# Fitting a minibinder to 3-ketoacyl-ACP reductase

Let's begin with a phenylalanine, the lone aromatic residue on a strand flanked by helices. It marks our site on the target, a 3-ketoacyl-ACP reductase from Nocardiaceae.

Here is the target: MAVAVHHAGGAIINFSTSVTKLAFPGYAPYAASKGAVDAITLVLARELRGRDITVNAVAPGPTATSLFLDGKDSDTIATLEKATPLERLGQPEDIAESVAFLAGPARWANGQVIYVNGGAI

And here is our starting minibinder, 92 residues long: MLERLLEELRRRLPDVPEEQLRHLAIVSAANLEIIGEPFVINVVVYDGVANVVLLASEDRSKYRPSDEEEAEEGQRYIVEALRRRGFRVRRL

This is the structural model for those sequences.
Amino acid sequence: MAVAVHHAGGAIINFSTSVTKLAFPGYAPYAASKGAVDAITLVLARELRGRDITVNAVAPGPTATSLFLDGKDSDTIATLEKATPLERLGQPEDIAESVAFLAGPARWANGQVIYVNGGAI
Amino acid sequence: MLERLLEELRRRLPDVPEEQLRHLAIVSAANLEIIGEPFVINVVVYDGVANVVLLASEDRSKYRPSDEEEAEEGQRYIVEALRRRGFRVRRL
């Protein structure tokens, strides 16, 4: 059963990455750019002071999408799964649910980077 | 480049105030121009509507057909999660 969520305020949800913390070799430009998204998230939240608009970023960990899985062998995937306490890759729905939570009921979360990675960091 | 993103956001989100559109444009430019990602998704809730906007890089050399399909799939999951929570949702 879907729960209706109604509020007068607004929300902006940016997309960052858990790679800023997982620190995978070869990802320095990617991590730097997503670090910029992290940094401006709080700035943007503060610029909207008084307007009842939240600004947060969702920072996914390794997620089972076609693009992510392409070219990776089963050993590599297993290693990534073991890197999280939940012992699996994320699914697109896992990320989408966090976005929906921030879009609606999470009104006190503001200016934050929310890591959604199964506990990998 | 920022002005192009802002113009596109104005077109897709005519109801959203300019200040918020500028913020979305800044985040989009960081993803599309600095990182070089072929697509970015923006989620903005304003006036009771959740807008899920898919923007593309101008640089066609970054595109593979699978990149667009994956971005659209990610957009779909977000739209569906928002609708399940009772939002009015525009997929843009």
């Amino acid at each position: 059963m879907a729960v209706a969520v109604h509020h007068a305020g607004g929300a902006i949800i940016n997309f960052s990455t858990s790679v800023t913390k997982l620190a995978f070799p070869g990802y320095a430009p990617y991590a730097a750019s997503k670090g910029a998204v992290d940094a401006i998230t709080l700035v943007l939240a503060r610029e909207l002071r008084g307007r009842d608009i939240t600004v947060n970023a969702v920072a996914p960990g390794p997620t089972a999408t076609s693009l992510f899985l392409d070219g990776k062998d089963s050993d590599t995937i297993a290693t990534l799964e073991k890197a999280t306490p939940l012992e699996r890759l994320g699914q697109p729905e896992d990320i989408a649910e966090s976005v929906a939570f921030l879009a609606g009921p999470a009104r006190w979360a503001n200016g934050q980077v929310i890591y959604v990675n199964g506990g990998a960091i | 480049m920022l002005e192009r993103l802002l113009e596109e956001l104005r077109r897709r989100l005519p109801d959203v105030p300019e200040e918020q559109l500028r913020h979305l444009a800044i985040v989009s430019a960081a993803n599309l121009e600095i990182i070089g990602e072929p697509f970015v998704i923006n989620v903005v809730v304003y006036d009771g509507v959740a807008n899920v906007v898919l923007l593309a890089s101008e640089d066609r050399s970054k595109y593979r057909p699978s990149d667009e399909e994956e971005a659209e799939e990610g957009q779909r999951y977000i739209v569906e999660a928002l609708r399940r929570r009772g939002f009015r949702v525009r997929r843009l």

Every structure and binding effect we discuss is inferred by computation, not observed.

That phenylalanine is target F15. The binder's first strand pairs with the strand carrying it, while binder helices 2 and 3 lie on either side. Each step makes substitutions in the current lead, the best binder so far.

## The paired strands and their flanks

Step one makes V to W at position 43 and R to F at position 85. Binder V43 shares a backbone hydrogen bond with target I13 and rests against I13 and V99. Binder R85, in helix 3, forms a salt bridge with target E97.

Predicted affinity after these substitutions is sharply reduced. No reliable binding arrangement emerges, perhaps because tryptophan is too bulky for the strand pairing.

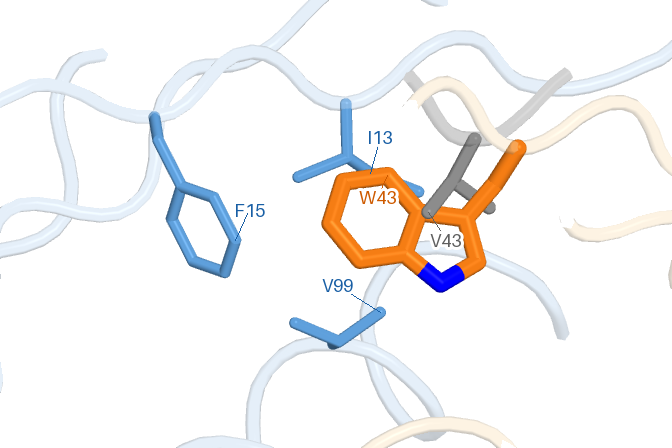
V to W at position 43, with the old side chain gray, the new one orange, and target I13, F15 and V99 blue. The close-ups each come from a single predicted structure, whose polar contacts are dashed; the text goes by what most predictions agree on, which may be fewer bonds.

Step two makes H to T at position 23, V to Y at position 43 and R to D at position 84. Besides that strand valine, we replace partners of target E47 and E97, in helices 2 and 3 respectively.

Put simply, this binder is predicted to stick far less tightly. It shifts, and its Y43 and D84 find no stable partners. Crowding at the strand is again plausible, though charge reversal could contribute.

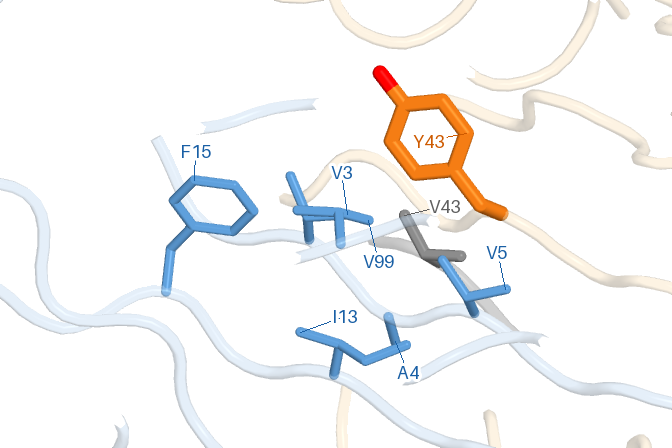
V to Y at position 43, with target residues including I13, F15 and V99.

Step three makes V to L at position 45 and Y to L at position 77. Binder V45 pairs with the backbone of target A11 and touches G10 and A103. Binder Y77, in helix 3, lies against target P92 and E93.

For binding, the computed call is unfavorable. The backbone pairing survives, but binder L45 loses target A103 and binder I78 loses target F15, suggesting a poorer fit.

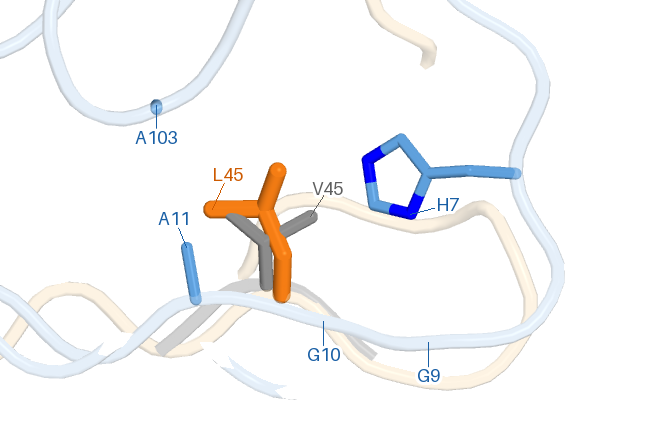
V to L at position 45, beside target G10, A11 and A103.

Step four makes I to T at position 34, V to Y at position 45 and F to N at position 87. Binder I34 grazes target S33 from helix 2, while binder V45 and the loop residue F87 both meet target A103.

This variant may well bind far less tightly than the current lead, by prediction. The binder moves, its Y45 meets target V5 instead of pairing with A11, and its T34 and N87 hold nothing steadily. Tyrosine probably overfills a snug space.

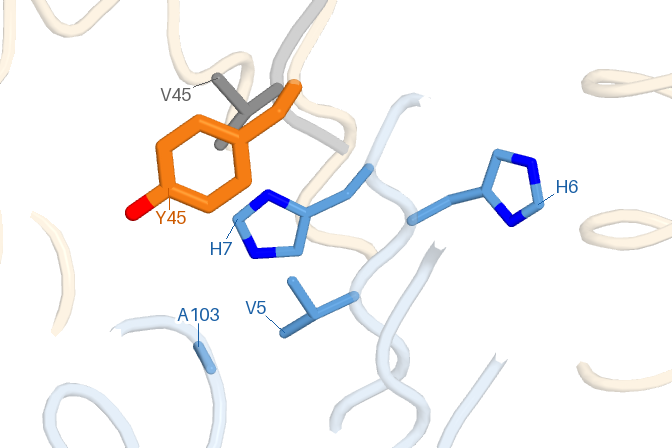
V to Y at position 45 near target V5, H7 and A103, with the old binder overlaid on the new pose.

Step five makes L to F at position 24, in helix 2, and R to F at position 64, in a loop. The old residues only brush target I12 and L67, respectively.

Modelled affinity is reduced. Neither phenylalanine finds a lasting contact, so the added hydrophobic surface apparently buys nothing.

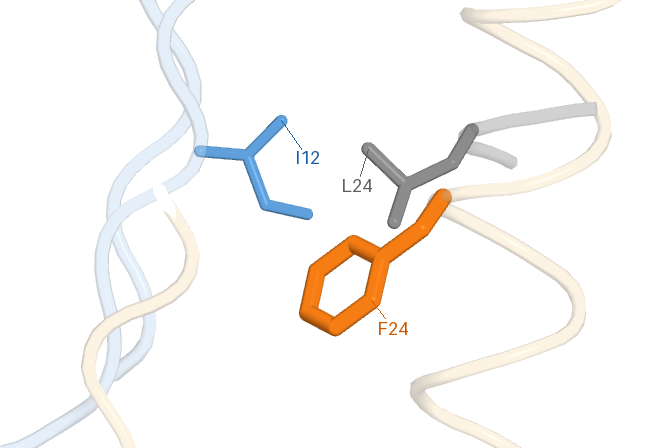
L to F at position 24, near target I12.

Step six combines L to F at position 24 with V to L at position 45, replacing neighbors of target I12 and A11.

In short, we expect a looser hold. Binder L45 keeps its backbone pairing, but F24 stays disengaged and H23 loses its hydrogen bond to target E47. Either larger side chain might disturb the fit.

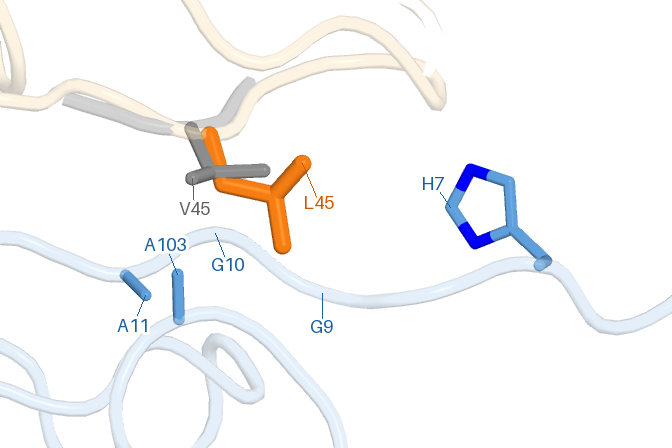
V to L at position 45, with target H7, G9, G10, A11 and A103.

Step seven makes E to K at position 19 and V to W at position 43. Binder E19, in helix 2, forms a salt bridge with target R51, and binder V43 pairs with target I13.

The computed verdict on binding is strongly unfavorable, with no dependable placement. Lysine could repel target R51, but notice that every large ring at position 43 so far accompanies a large loss. The starting design remains the current lead.

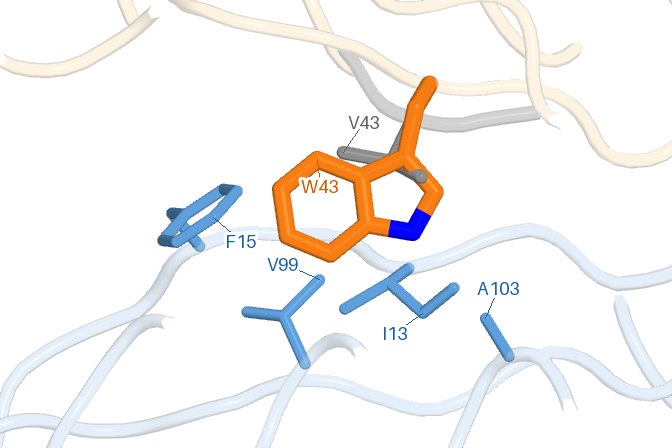
V to W at position 43, overlaid on the earlier pose beside target I13, F15, V99 and A103.

## The two flanking helices

Step eight makes V to Y at position 27 and N to I at position 31, both in helix 2. Binder V27 touches target N14, and binder N31 hydrogen-bonds to target K34.

The prediction is that this variant may well bind more tightly, and it becomes the current lead. The tyrosine keeps target N14, reaches V37 and hydrogen-bonds to the backbone of F15. The isoleucine skims target F15, K34 and V37. Tyrosine's reach is a plausible explanation, but the substitutions arrive together and share the credit.

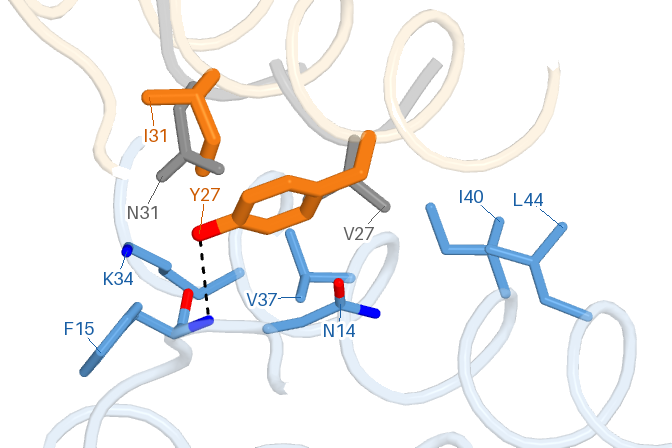
V to Y at position 27 and N to I at position 31, with target N14, F15, K34 and V37.

Step nine makes I to M at position 34, A to S at position 81 and F to Q at position 87. The isoleucine grazes target S33, the alanine in helix 3 sits against A96 and E97, and the phenylalanine covers A103 and G104.

Predicted affinity falls steeply, and no trustworthy complex forms. Polar side chains may suit this alanine-rich target surface poorly, although methionine could also matter.

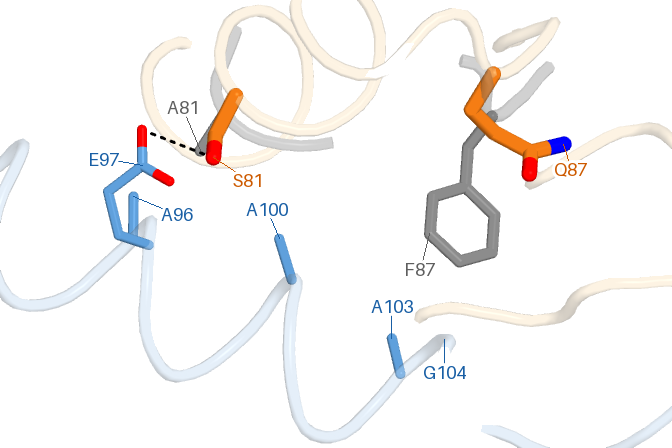
A to S at position 81 and F to Q at position 87, with target A96, E97, A103 and G104.

Step ten makes Q to A at position 20, H to R at position 23 and I to G at position 35. In helix 2, the glutamine touches target I53, while the histidine meets L44 and L48 and hydrogen-bonds to E47. The loop isoleucine lies against target S33 and K34.

Put simply, this binder is predicted to stick more tightly, so we carry all three forward. The pose shifts: binder A20 meets target L48, and binder R23 forms a salt bridge with target E47. Binder Y27 trades target N14 and F15 for I40, L44 and E47. The smaller residues may let the helix resettle, with arginine complementing the acid.

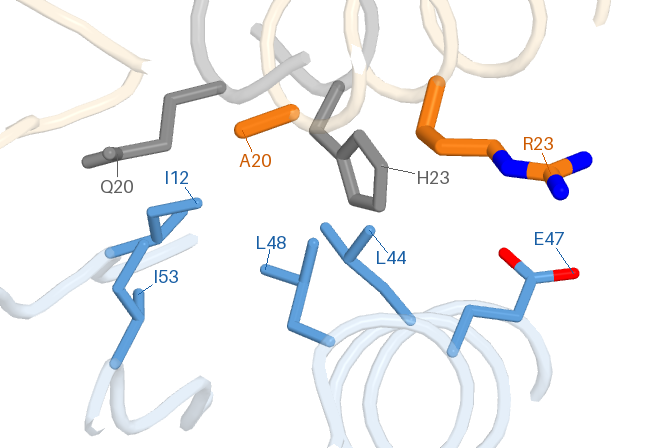
H to R at position 23 and Q to A at position 20, with target L44, E47, L48 and I53.

## Helix 2 and the rim

Step eleven makes A to V at position 20, Y to A at position 46 on the strand, and E to S at position 70 in helix 3. The old residues contact target L48, I53 and L67, respectively.

The computed call on binding is about neutral, and the current lead stays. Binder V20 and S70 make only glancing contact and A46 makes no steady one, suggesting a tolerant rim.

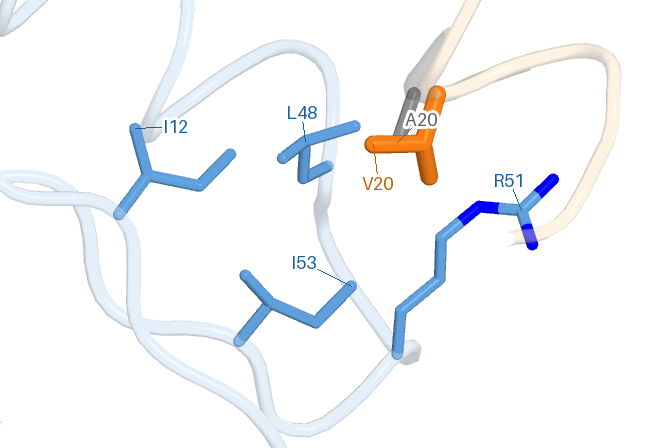
A to V at position 20, among target I12, L48, R51 and I53.

Step twelve makes L to V at position 24 and E to D at position 70, shortening residues that rest on target I12 and L67.

As modelled, this variant may well bind about as tightly as the current lead, which we keep. The valine retains target I12, and the aspartate brushes L67. Binder Y27 returns to target N14, leaving I40, L44 and E47, so its alternative placements may be comparable.

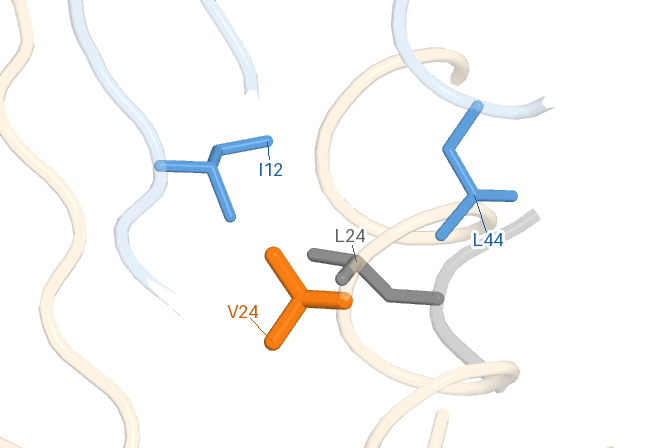
L to V at position 24, with target I12 and L44.

Step thirteen makes Y to F at position 27, Y to N at position 46 and S to V at position 66. Binder Y27 lies on target I40 and L44 and hydrogen-bonds to E47. Binder Y46 touches target I53, and binder S66, in helix 3, has no steady partner.

Expected affinity is reduced. The binder shifts, its N46 loses contact, and its V66 grazes target L67. The phenylalanine, lacking a hydroxyl, leaves target E47 yet packs broadly, from I12 to V37 and L44. These contacts don't clearly explain the loss.

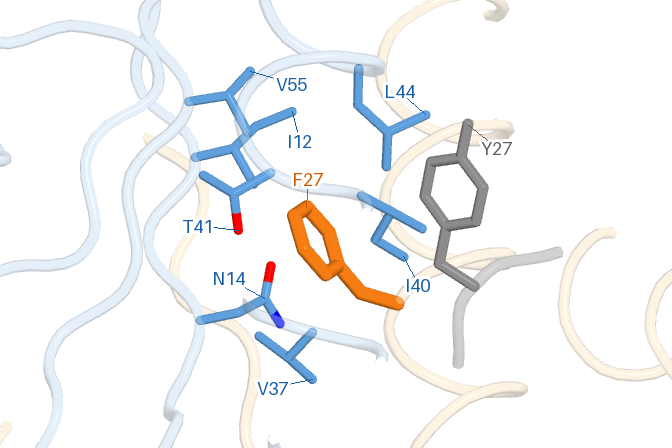
Y to F at position 27 among target I12, V37, I40 and L44, with the old binder overlaid on the new pose.

Step fourteen makes I to L at position 34 and S to N at position 66. The isoleucine sits against target A32 and S33, while the serine is unengaged.

In short, predicted sticking is much as before, and we keep neither substitution. Leucine lightly touches the same patch and asparagine stays free, as seems reasonable for conservative changes.

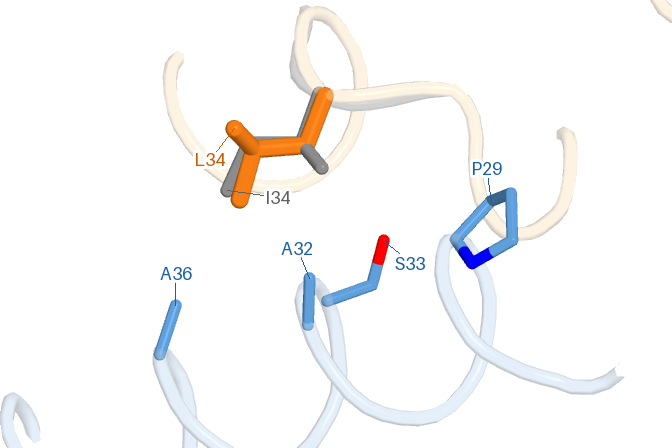
I to L at position 34, near target P29, A32, S33 and A36.

## Across the helices and strand

Step fifteen makes R to I at position 23, Y to A at position 27 and R to A at position 85. The arginines form salt bridges with target E47 and E97, and the tyrosine spans target I40, L44 and E47.

The computed verdict on binding is roughly neutral, so the current lead stands. In a shifted pose, binder I23 meets target I40 and L44, both alanines make faint contact, and binder R84 bridges to target E93. New contacts may offset the losses, and none of the replaced side chains appears indispensable.

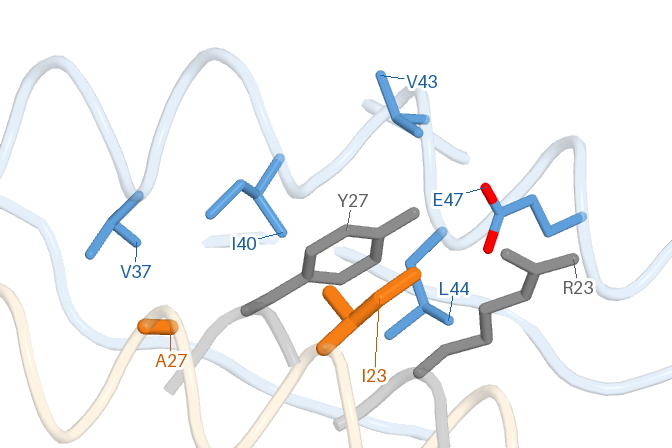
R to I at position 23 and Y to A at position 27, with target V37, I40, L44 and E47.

Step sixteen makes V to Y at position 43, D to I at position 47 and E to H at position 73. The valine pairs with target I13 and touches F15, the loop aspartate grazes target G9, and the helix 3 glutamate hydrogen-bonds to target S66.

By prediction, this variant may well bind far less tightly. No convincing arrangement appears, and suspicion again falls on a ring at position 43, although it is never tested alone.

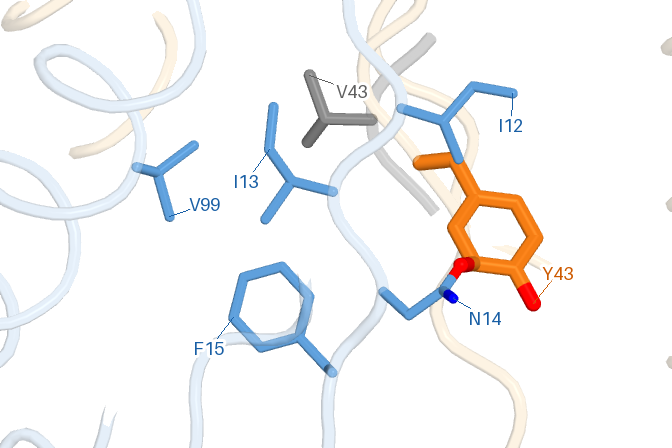
V to Y at position 43, with target I12, I13, N14, F15 and V99.

## The whole interface

Our best design comes from step ten, and it is predicted to bind far better than the start. It carries A20, R23, Y27, I31 and G35.

Its sequence is: MLERLLEELRRRLPDVPEEALRRLAIYSAAILEIGGEPFVINVVVYDGVANVVLLASEDRSKYRPSDEEEAEEGQRYIVEALRRRGFRVRRL

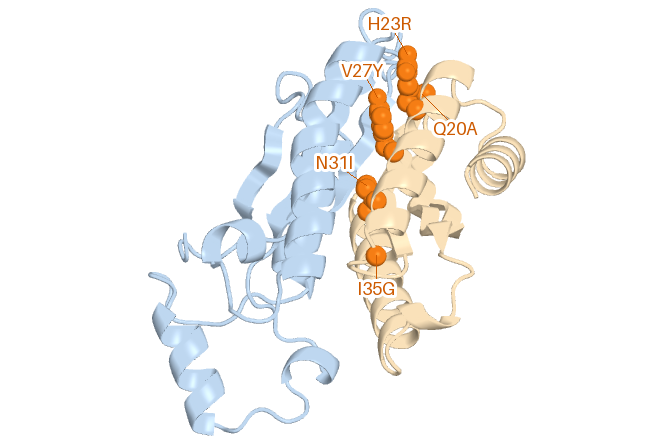
The final complex, with the target pale blue, the binder pale orange and side chains that differ from the start as orange spheres.

So what does this target want? The predictions favor a binder strand paired with target A11 and I13, with compact valines at positions 43 and 45, and isoleucines at positions 41 and 78 against target F15. They also favor keeping binder A81, L82 and F87 nonpolar over the target's alanines.

Along helix 2, they favor tyrosine at position 27 together with isoleucine at 31, facing the target's hydrophobic helix, and arginine at 23 together with small residues at 20 and 35. This face has alternatives, including hydrophobic packing from position 23, and positions 46 and 70 look fairly tolerant.

Judging from substitutions made in combination, the predictions steer us away from phenylalanine at position 24, polar residues at 87 and, above all, larger side chains at 43 and 45.